# Tuning a helical minibinder against a YCII-related domain

An arginine near the end of a target helix overlooks this site, with more arginines along the helical surface on one side and a partly hydrophobic loop and strand on the other. The target is a YCII-related domain-containing protein, possibly just one domain of it, and the binder is a 94-residue minibinder that meets it with two helices.

Target sequence: MKFLLLIHNNPEALDGLTPEQRRALVGGREVAERIRQLRDSGELVTVLALHDPSQSKTVQVVGGTPVISDRPFLETKEFLAGGLVVEVTTPERALEIAAEIPYAAVQRIEVRPIRDFEAEALADLDLDLGQ

Starting binder: HHHSEEEEEVEEIEEELDEIIDFLFEMLDILEEILEEIEEAIKEVESEGESEETEEMLEALKEIEEIIDSAMDFYGMAIIIVILLLLKIERRSQ

Folding the sequences together gives this model.
Amino acid sequence: MKFLLLIHNNPEALDGLTPEQRRALVGGREVAERIRQLRDSGELVTVLALHDPSQSKTVQVVGGTPVISDRPFLETKEFLAGGLVVEVTTPERALEIAAEIPYAAVQRIEVRPIRDFEAEALADLDLDLGQ
Amino acid sequence: HHHSEEEEEVEEIEEELDEIIDFLFEMLDILEEILEEIEEAIKEVESEGESEETEEMLEALKEIEEIIDSAMDFYGMAIIIVILLLLKIERRSQ
């Protein structure tokens, strides 16, 4: 089963931390160690890191005409910074991984299952043959 | 059905990339030791009392601390990139 772990950054969540506190929670070493552990356990599929939202554009077609904007997609303090794709045997393991990522102490991690179209198609085929 | 030279070469590359990851973590260890020395120097300067000279020294030490912090984040990112390369190689062999 694959899960997408989305990291929603609140830029204010790190305010007031000392450099030492920041390193302990979200420092490059702590993140790299956790990613290595996930690779070693075979649970890591990929890592996604996004540029700052100021580099984002939105596109909508209105009356057949593309409209491109630099405005933020949502007016919120939190923004999508990146994520992980993990492959695990249970949904509970995906939640455990999300809770153990260093960012979870200061940011919000959204855990969402990824559809497996092949598994869904095979399940439909088994029902047809089982009938 | 025979083991190919390609399978042995892939295993060697994976081992080399794992060694590179270990080396990058060793570099992080060294940078952490440097940070500890800088933080001790900051405390020593702060204990000397407030003056124009100590304020200039503290500012310089804190700038160096920021540079070392950035270097540590760079090495952390480098490790993640090598891990992603390993995943890519593993997928192509199976």

All structures and binding effects here were computed, and none was measured. Each trial mutated the best design so far, called the parent, and was carried forward only if it improved on it. Residues belong to the binder unless identified as the target's.

## Trial 1: Positions 65 and 83

The variant with glutamate 65 to aspartate and isoleucine 83 to proline was predicted to bind far less tightly than the parent. Glu65 had only grazed the target, whereas Ile83, in helix 2, had rested against target Ile35, Arg36 and Arg39. The variant had no reliable pose to inspect. Proline disrupts helices, making it the likelier culprit, though it was not tested alone.

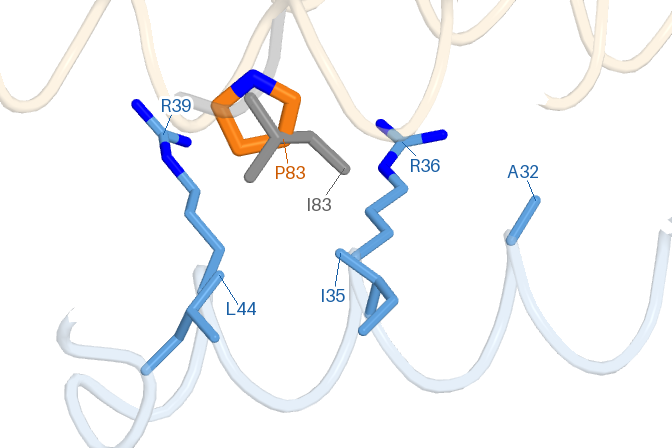
Isoleucine 83 to proline near target Ile35, Arg36 and Arg39, with the old side chain gray, the new one orange and target residues blue. The close-ups each come from a single predicted structure, whose polar contacts are dashed; the text goes by what most predictions agree on, which may be fewer bonds.

## Trial 2: Positions 39 and 76

What glutamate 39 to serine and glycine 76 to valine did to predicted binding was improve it, and this variant became the parent. Serine gave up a salt bridge to target Arg23 but removed a negative charge beside target Glu20. Valine filled space against target Gly28, whose lack of a side chain lets a neighbour come close. Asp18 also gained bonds to target Arg36. Either mutation could have supplied the benefit.

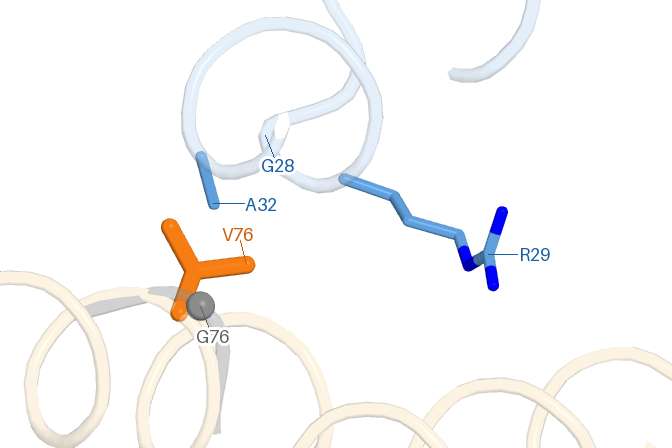
Glycine 76 to valine, with target Gly28, Arg29 and Ala32.

## Trial 3: Positions 21 and 39

Isoleucine 21 to serine and serine 39 to tyrosine left the design a weaker binder in the prediction. Tyr39 reached target Pro19, but Ser21 lost most of the contact with target Arg36, and Asp18 lost its bonds to that arginine. Arginine has a hydrocarbon stem, which isoleucine probably covered better than serine could.

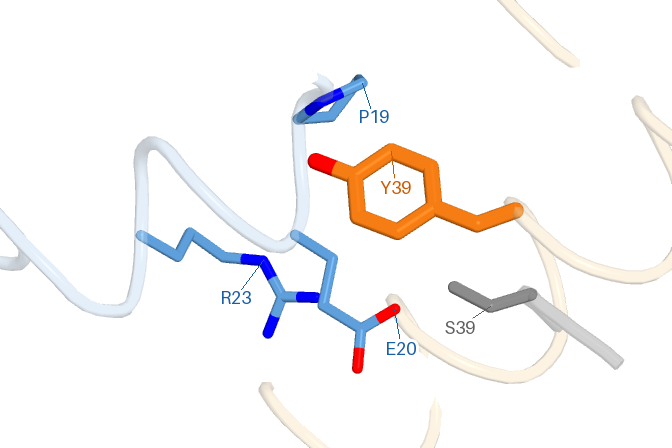
Serine 39 to tyrosine, with target Pro19, Glu20 and Arg23.

## Trial 4: Positions 54, 72 and 87

With threonine 54 to asparagine, methionine 72 to alanine and leucine 87 to valine, the modelled complex bound more tightly, and all three were kept in the new parent. Positions 54 and 72 had no lasting target contact before or after. Val87 retained leucine's contacts with target Arg39 and Leu44 and added Val45, while Ser39 gained a hydrogen bond to target Arg23. Valine may have fitted the strand's edge better, but its contribution was not isolated.

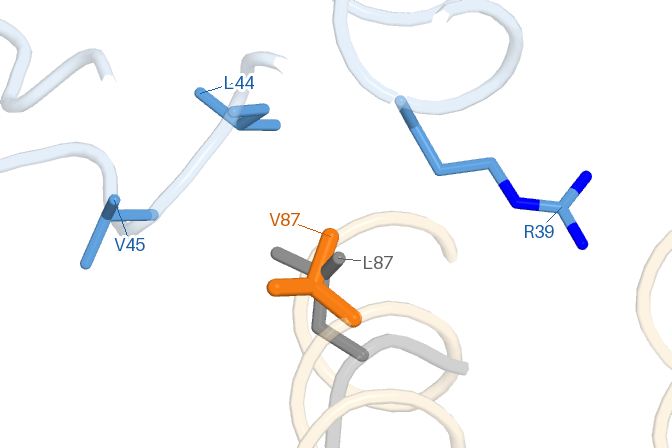
Leucine 87 to valine, with target Arg39, Leu44 and Val45.

## Trial 5: Positions 69, 84 and 90

The computed effect of aspartate 69 to tyrosine, leucine 84 to isoleucine and glutamate 90 to alanine was to reduce binding sharply. Tyr69 lay against target Arg23 without the former salt bridge, Ala90 lost the bridge to target Arg39, and Ile84 kept target Val47 but not Thr46. Removing two acids from such a basic surface plausibly explained much of the drop.

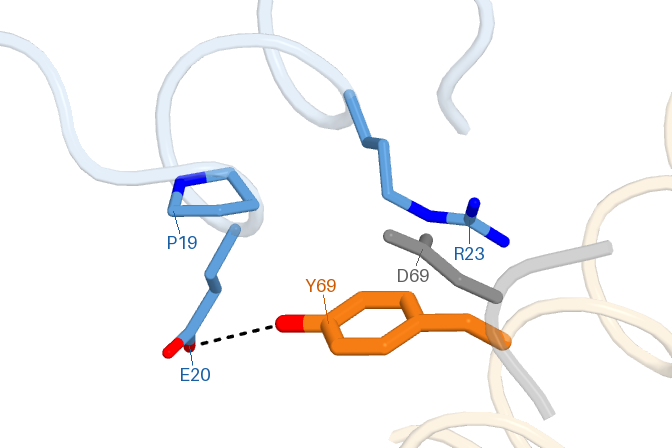
Aspartate 69 to tyrosine, with target Pro19, Glu20 and Arg23.

## Trial 6: Positions 21, 28 and 90

Isoleucine 21 to aspartate, leucine 28 to tyrosine and glutamate 90 to asparagine left a much weaker predicted binder. Tyr28 touched target Arg29, as leucine had, and Asn90 lost the bridge to target Arg39. Asp21 traded packing for a salt bridge with target Arg36, but Asp18 lost its own bonds there, so the new pair may merely have displaced an old one.

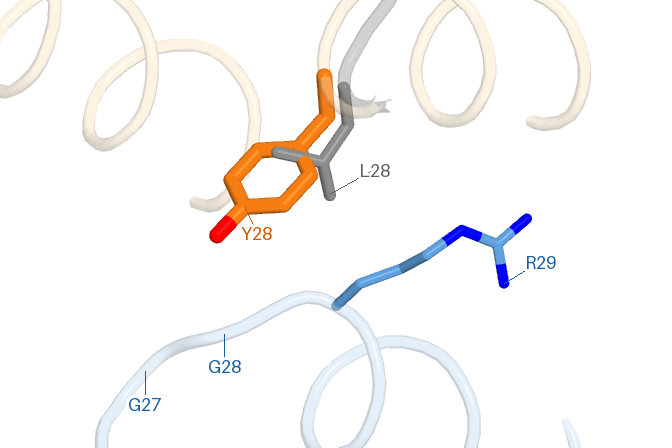
Leucine 28 to tyrosine, with target Gly27, Gly28 and Arg29.

## Trial 7: Positions 12 and 43

The variant with glutamate 12 to lysine and lysine 43 to arginine was expected to bind about as tightly as the parent, which therefore stayed. Position 12 remained off the interface, and Arg43 preserved lysine's salt bridge to target Glu20. Either positive side chain seemed adequate.

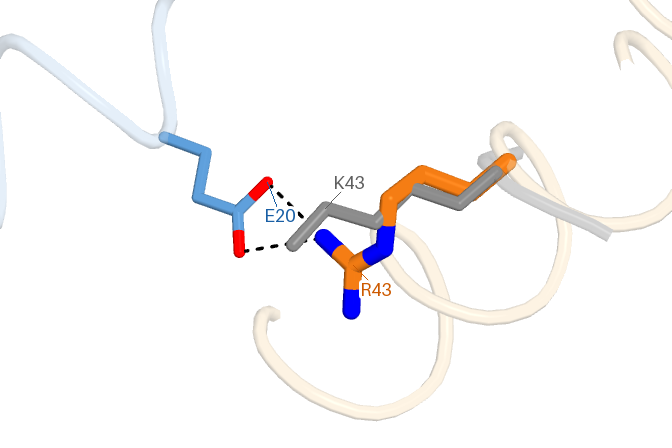
Lysine 43 to arginine, with target Glu20.

## Trial 8: Positions 65, 69 and 91

Together, glutamate 65 to valine, aspartate 69 to isoleucine and arginine 91 to serine reduced predicted binding. Both acids had paired with target Arg23; now Val65 lost contact and Ile69 offered only packing. Ser91 escaped repulsion from target Lys2 but surrendered contact with target Val45 and a bridge to target Glu87. The lost pairs probably outweighed that relief.

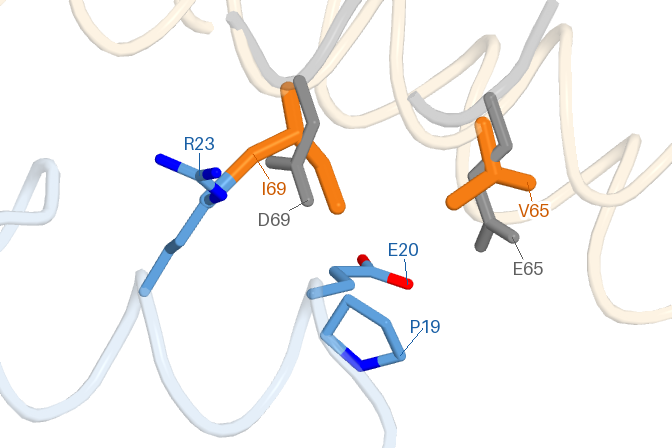
Aspartate 69 to isoleucine and glutamate 65 to valine, with target Pro19, Glu20 and Arg23.

## Trial 9: Positions 32, 52 and 65

Glutamate 32 to aspartate, glutamate 52 to proline and glutamate 65 to tryptophan left an equally good binder, by prediction. Trp65 lost the bridge to target Arg23 but spread across target Pro19, Glu20 and Arg23. Position 32 switched from touching target Arg29 to pairing with Arg23, perhaps compensating. Pro52 lay outside the interface.

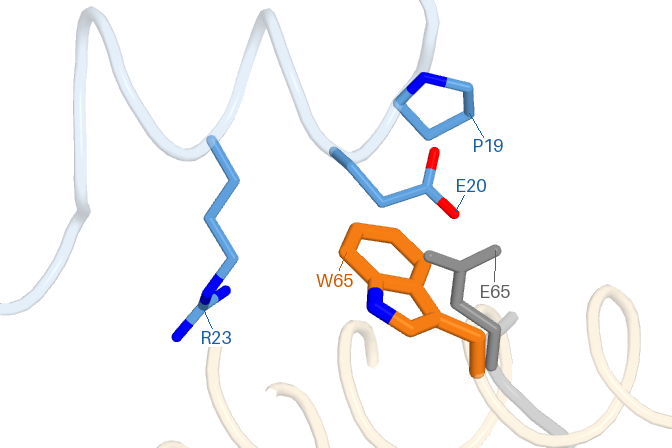
Glutamate 65 to tryptophan, with target Pro19, Glu20 and Arg23.

## Trial 10: Positions 18, 28 and 65

After aspartate 18 to histidine, leucine 28 to isoleucine and glutamate 65 to asparagine, the modelled complex bound far less tightly. Asp18 had bridged target Arg36 and Arg39, whereas histidine made only a hydrogen bond to Arg39. Ile28 still touched target Arg29, but Asn65 hardly reached target Arg23. Losing two acids, with little packing in return, was the likely cost.

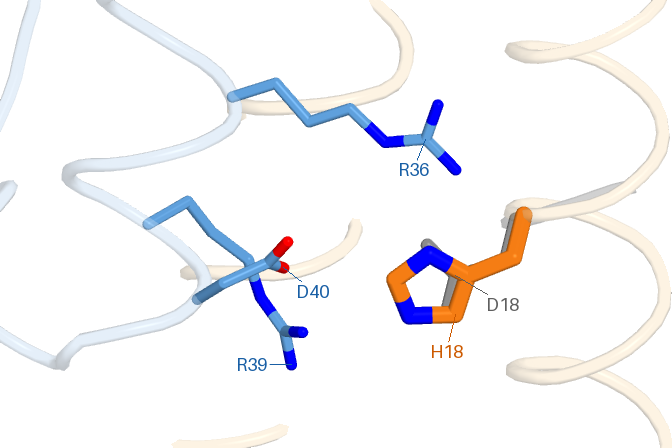
Aspartate 18 to histidine, with target Arg36, Arg39 and Asp40.

## Trial 11: Positions 14 and 86

What glutamate 14 to isoleucine and leucine 86 to valine did to computed binding was essentially nothing. Ile14 came only marginally into contact with target Arg39, and Val86 leaned on that arginine as leucine had. A smaller hydrophobic side chain apparently sufficed.

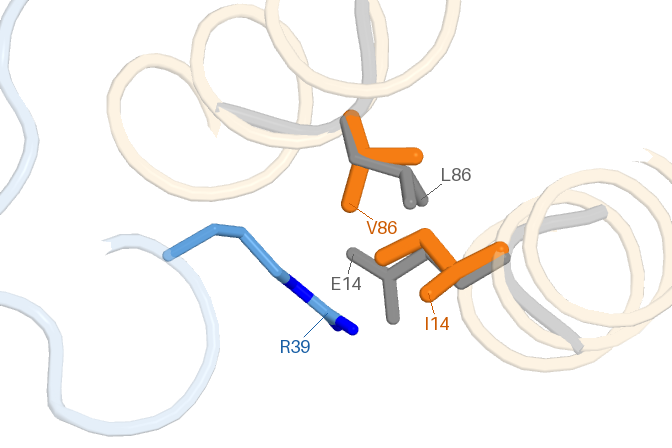
Leucine 86 to valine and glutamate 14 to isoleucine, with target Arg39.

## Trial 12: Positions 35 and 65

Leucine 35 to phenylalanine and glutamate 65 to arginine left predicted affinity about level. Phe35 extended leucine's contact with target Arg23 to Pro19 and Glu20. Arg65 changed salt-bridge partners from target Arg23 to Glu20, while Glu32 and Asp73 picked up Arg23. With both charges available, this patch seemed able to rearrange its pairings.

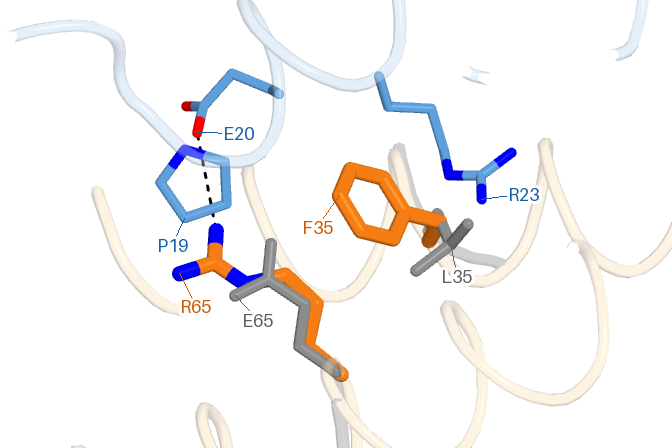
Glutamate 65 to arginine and leucine 35 to phenylalanine, with target Pro19, Glu20 and Arg23.

## Trial 13: Positions 83 and 86

The variant with isoleucine 83 to leucine and leucine 86 to phenylalanine was predicted to bind about as tightly as the parent. Leu83 still met target Ile35, Arg36 and Arg39, and Phe86 still met Arg39. Asp18 lost its bonds to target Arg36 and Glu90 its bridge to target Arg39, with no evident penalty. The contacts did not explain why, a warning against treating any one bridge as essential.

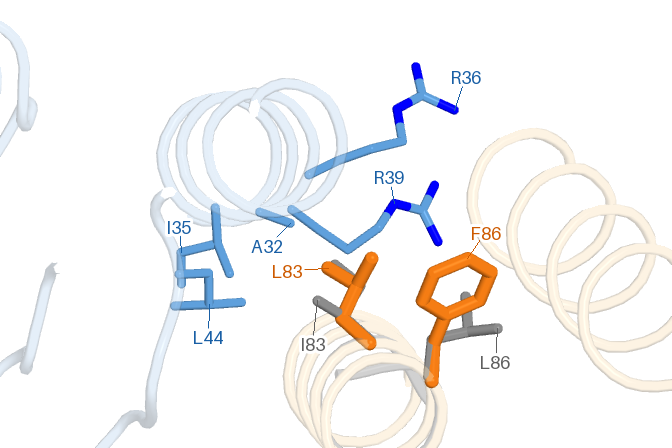
Isoleucine 83 to leucine and leucine 86 to phenylalanine, with target Ile35, Arg36 and Arg39.

## Trial 14: Positions 22, 35 and 87

The modelled effect of aspartate 22 to glutamate, leucine 35 to isoleucine and valine 87 to glutamate was to reduce binding. Glu22 kept the bridge to target Arg36, and Ile35 shifted from target Arg23 to Glu20. Glu87 largely lost valine's contacts with target Arg39, Leu44 and Val45. Despite the nearby arginine, this spot seemed to prefer hydrocarbon to charge.

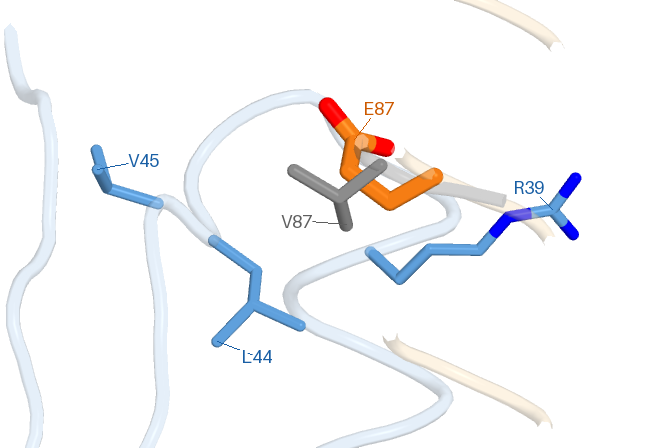
Valine 87 to glutamate, with target Arg39, Leu44 and Val45.

## Trial 15: Positions 21, 22 and 76

Isoleucine 21 to proline, aspartate 22 to glutamate and valine 76 to lysine left a far weaker binder in the model. Positions 18, 21 and 22 all but let go of target Arg36, possibly because proline distorted helix 1. Lys76 still touched target Gly28 but brought positive charge among the target's arginines.

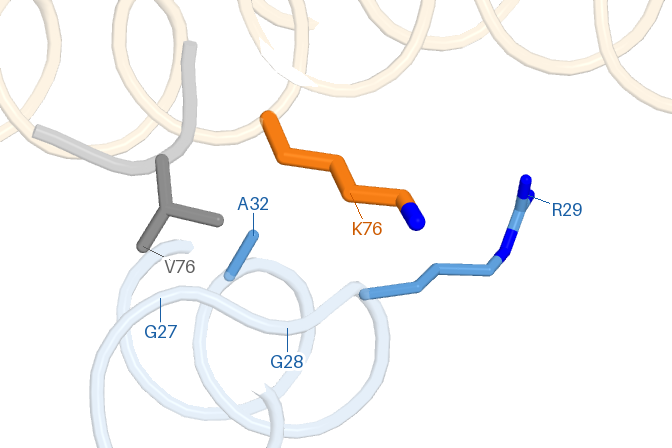
Valine 76 to lysine, with target Gly28, Arg29 and Ala32.

## Trial 16: Positions 18, 69 and 90

With aspartate 18 to tyrosine, aspartate 69 to tyrosine and glutamate 90 to glutamine, the complex was expected to bind far less tightly. All three acids lost their salt bridges. Tyr18 packed and hydrogen-bonded against target Arg39, Tyr69 lay on target Arg23, and Gln90 only brushed Arg39. Neutral contacts apparently could not replace so much charge pairing.

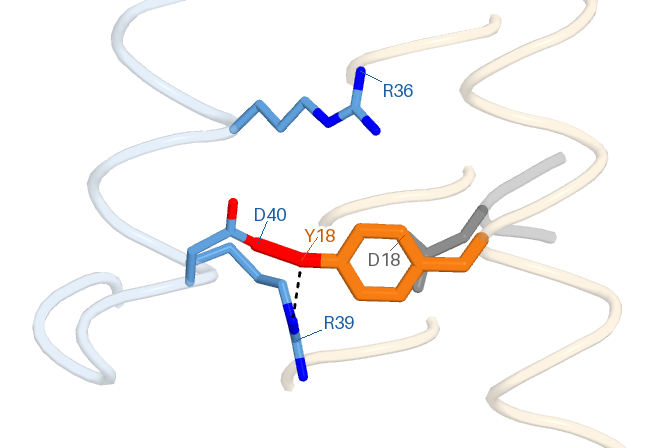
Aspartate 18 to tyrosine, with target Arg36, Arg39 and Asp40.

## Trial 17: Positions 35 and 69

Leucine 35 to valine and aspartate 69 to asparagine reduced computed binding. Val35 no longer reached target Arg23, and Asn69 touched it without a salt bridge. Asparagine is nearly aspartate's shape, which suggested that charge mattered, though the shorter residue at 35 may have shared the blame.

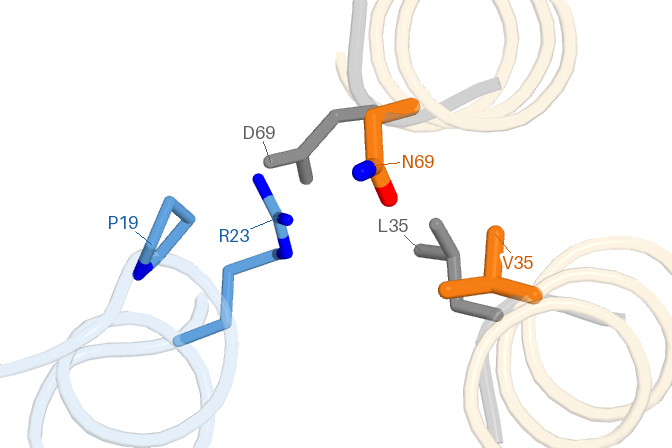
Aspartate 69 to asparagine and leucine 35 to valine, with target Pro19 and Arg23.

## Trial 18: Positions 76 and 86

Valine 76 to glutamate and leucine 86 to glutamate left a weaker predicted binder. Both kept their packing and added salt bridges, Glu76 to target Arg23 and Glu86 to target Arg39. However, Asp18 lost its bonds to target Arg36, and Glu36 came near target Glu20. Stripping water from charges at formerly hydrophobic positions may have cost more than the bridges returned.

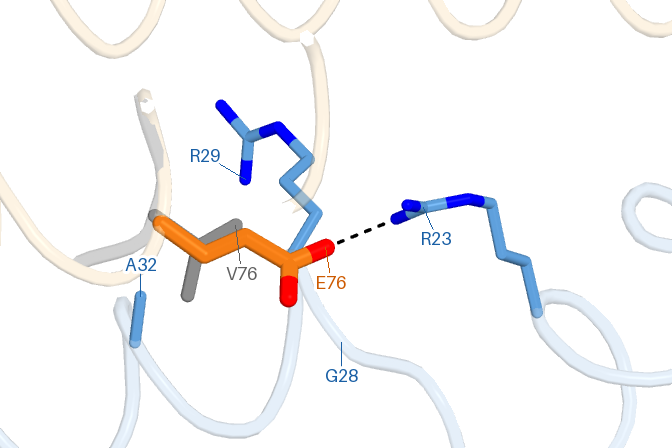
Valine 76 to glutamate, with target Arg23, Gly28, Arg29 and Ala32.

## The final design and what the target wants

The best design came from trial 4, with a confidently modelled interface and better predicted binding than the start. It carried glutamate 39 to serine, threonine 54 to asparagine, methionine 72 to alanine, glycine 76 to valine and leucine 87 to valine.

Final binder: HHHSEEEEEVEEIEEELDEIIDFLFEMLDILEEILEEISEAIKEVESEGESEENEEMLEALKEIEEIIDSAADFYVMAIIIVILLLVKIERRSQ

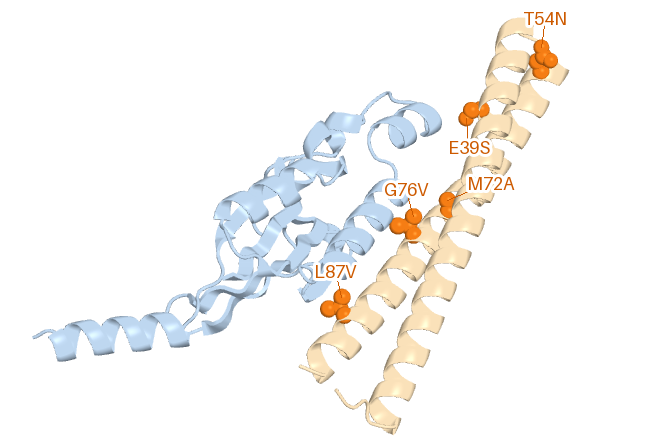
The final complex, with the target pale blue, the binder pale orange and side chains that differ from the start as orange spheres.

The predictions favored a hydrophobic stripe on helix 2: Val76 against target Gly28, isoleucine or leucine at 83 against target Ile35, and Val87 against target Leu44 and Val45. Ile79, Ile80 and Leu84 completed it, and position 86 accepted several hydrophobic sizes. On helix 1, they favored Ile21 against target Arg36, leucine or phenylalanine at 35 against target Arg23, and a small serine at 39.

Around that packing, they favored acids facing the target's arginines: Asp18 and Glu90 at Arg39, Asp18 and Asp22 at Arg36, and Asp69 at Arg23. Position 43 took either lysine or arginine opposite target Glu20, and position 65 tolerated long or bulky residues that reached target Pro19.

Since mutations always came in groups, these preferences remain inferences. The predictions argued against proline at 21 or 83, charges at 76 or 87, and neutral replacements at 18, 69 or 90.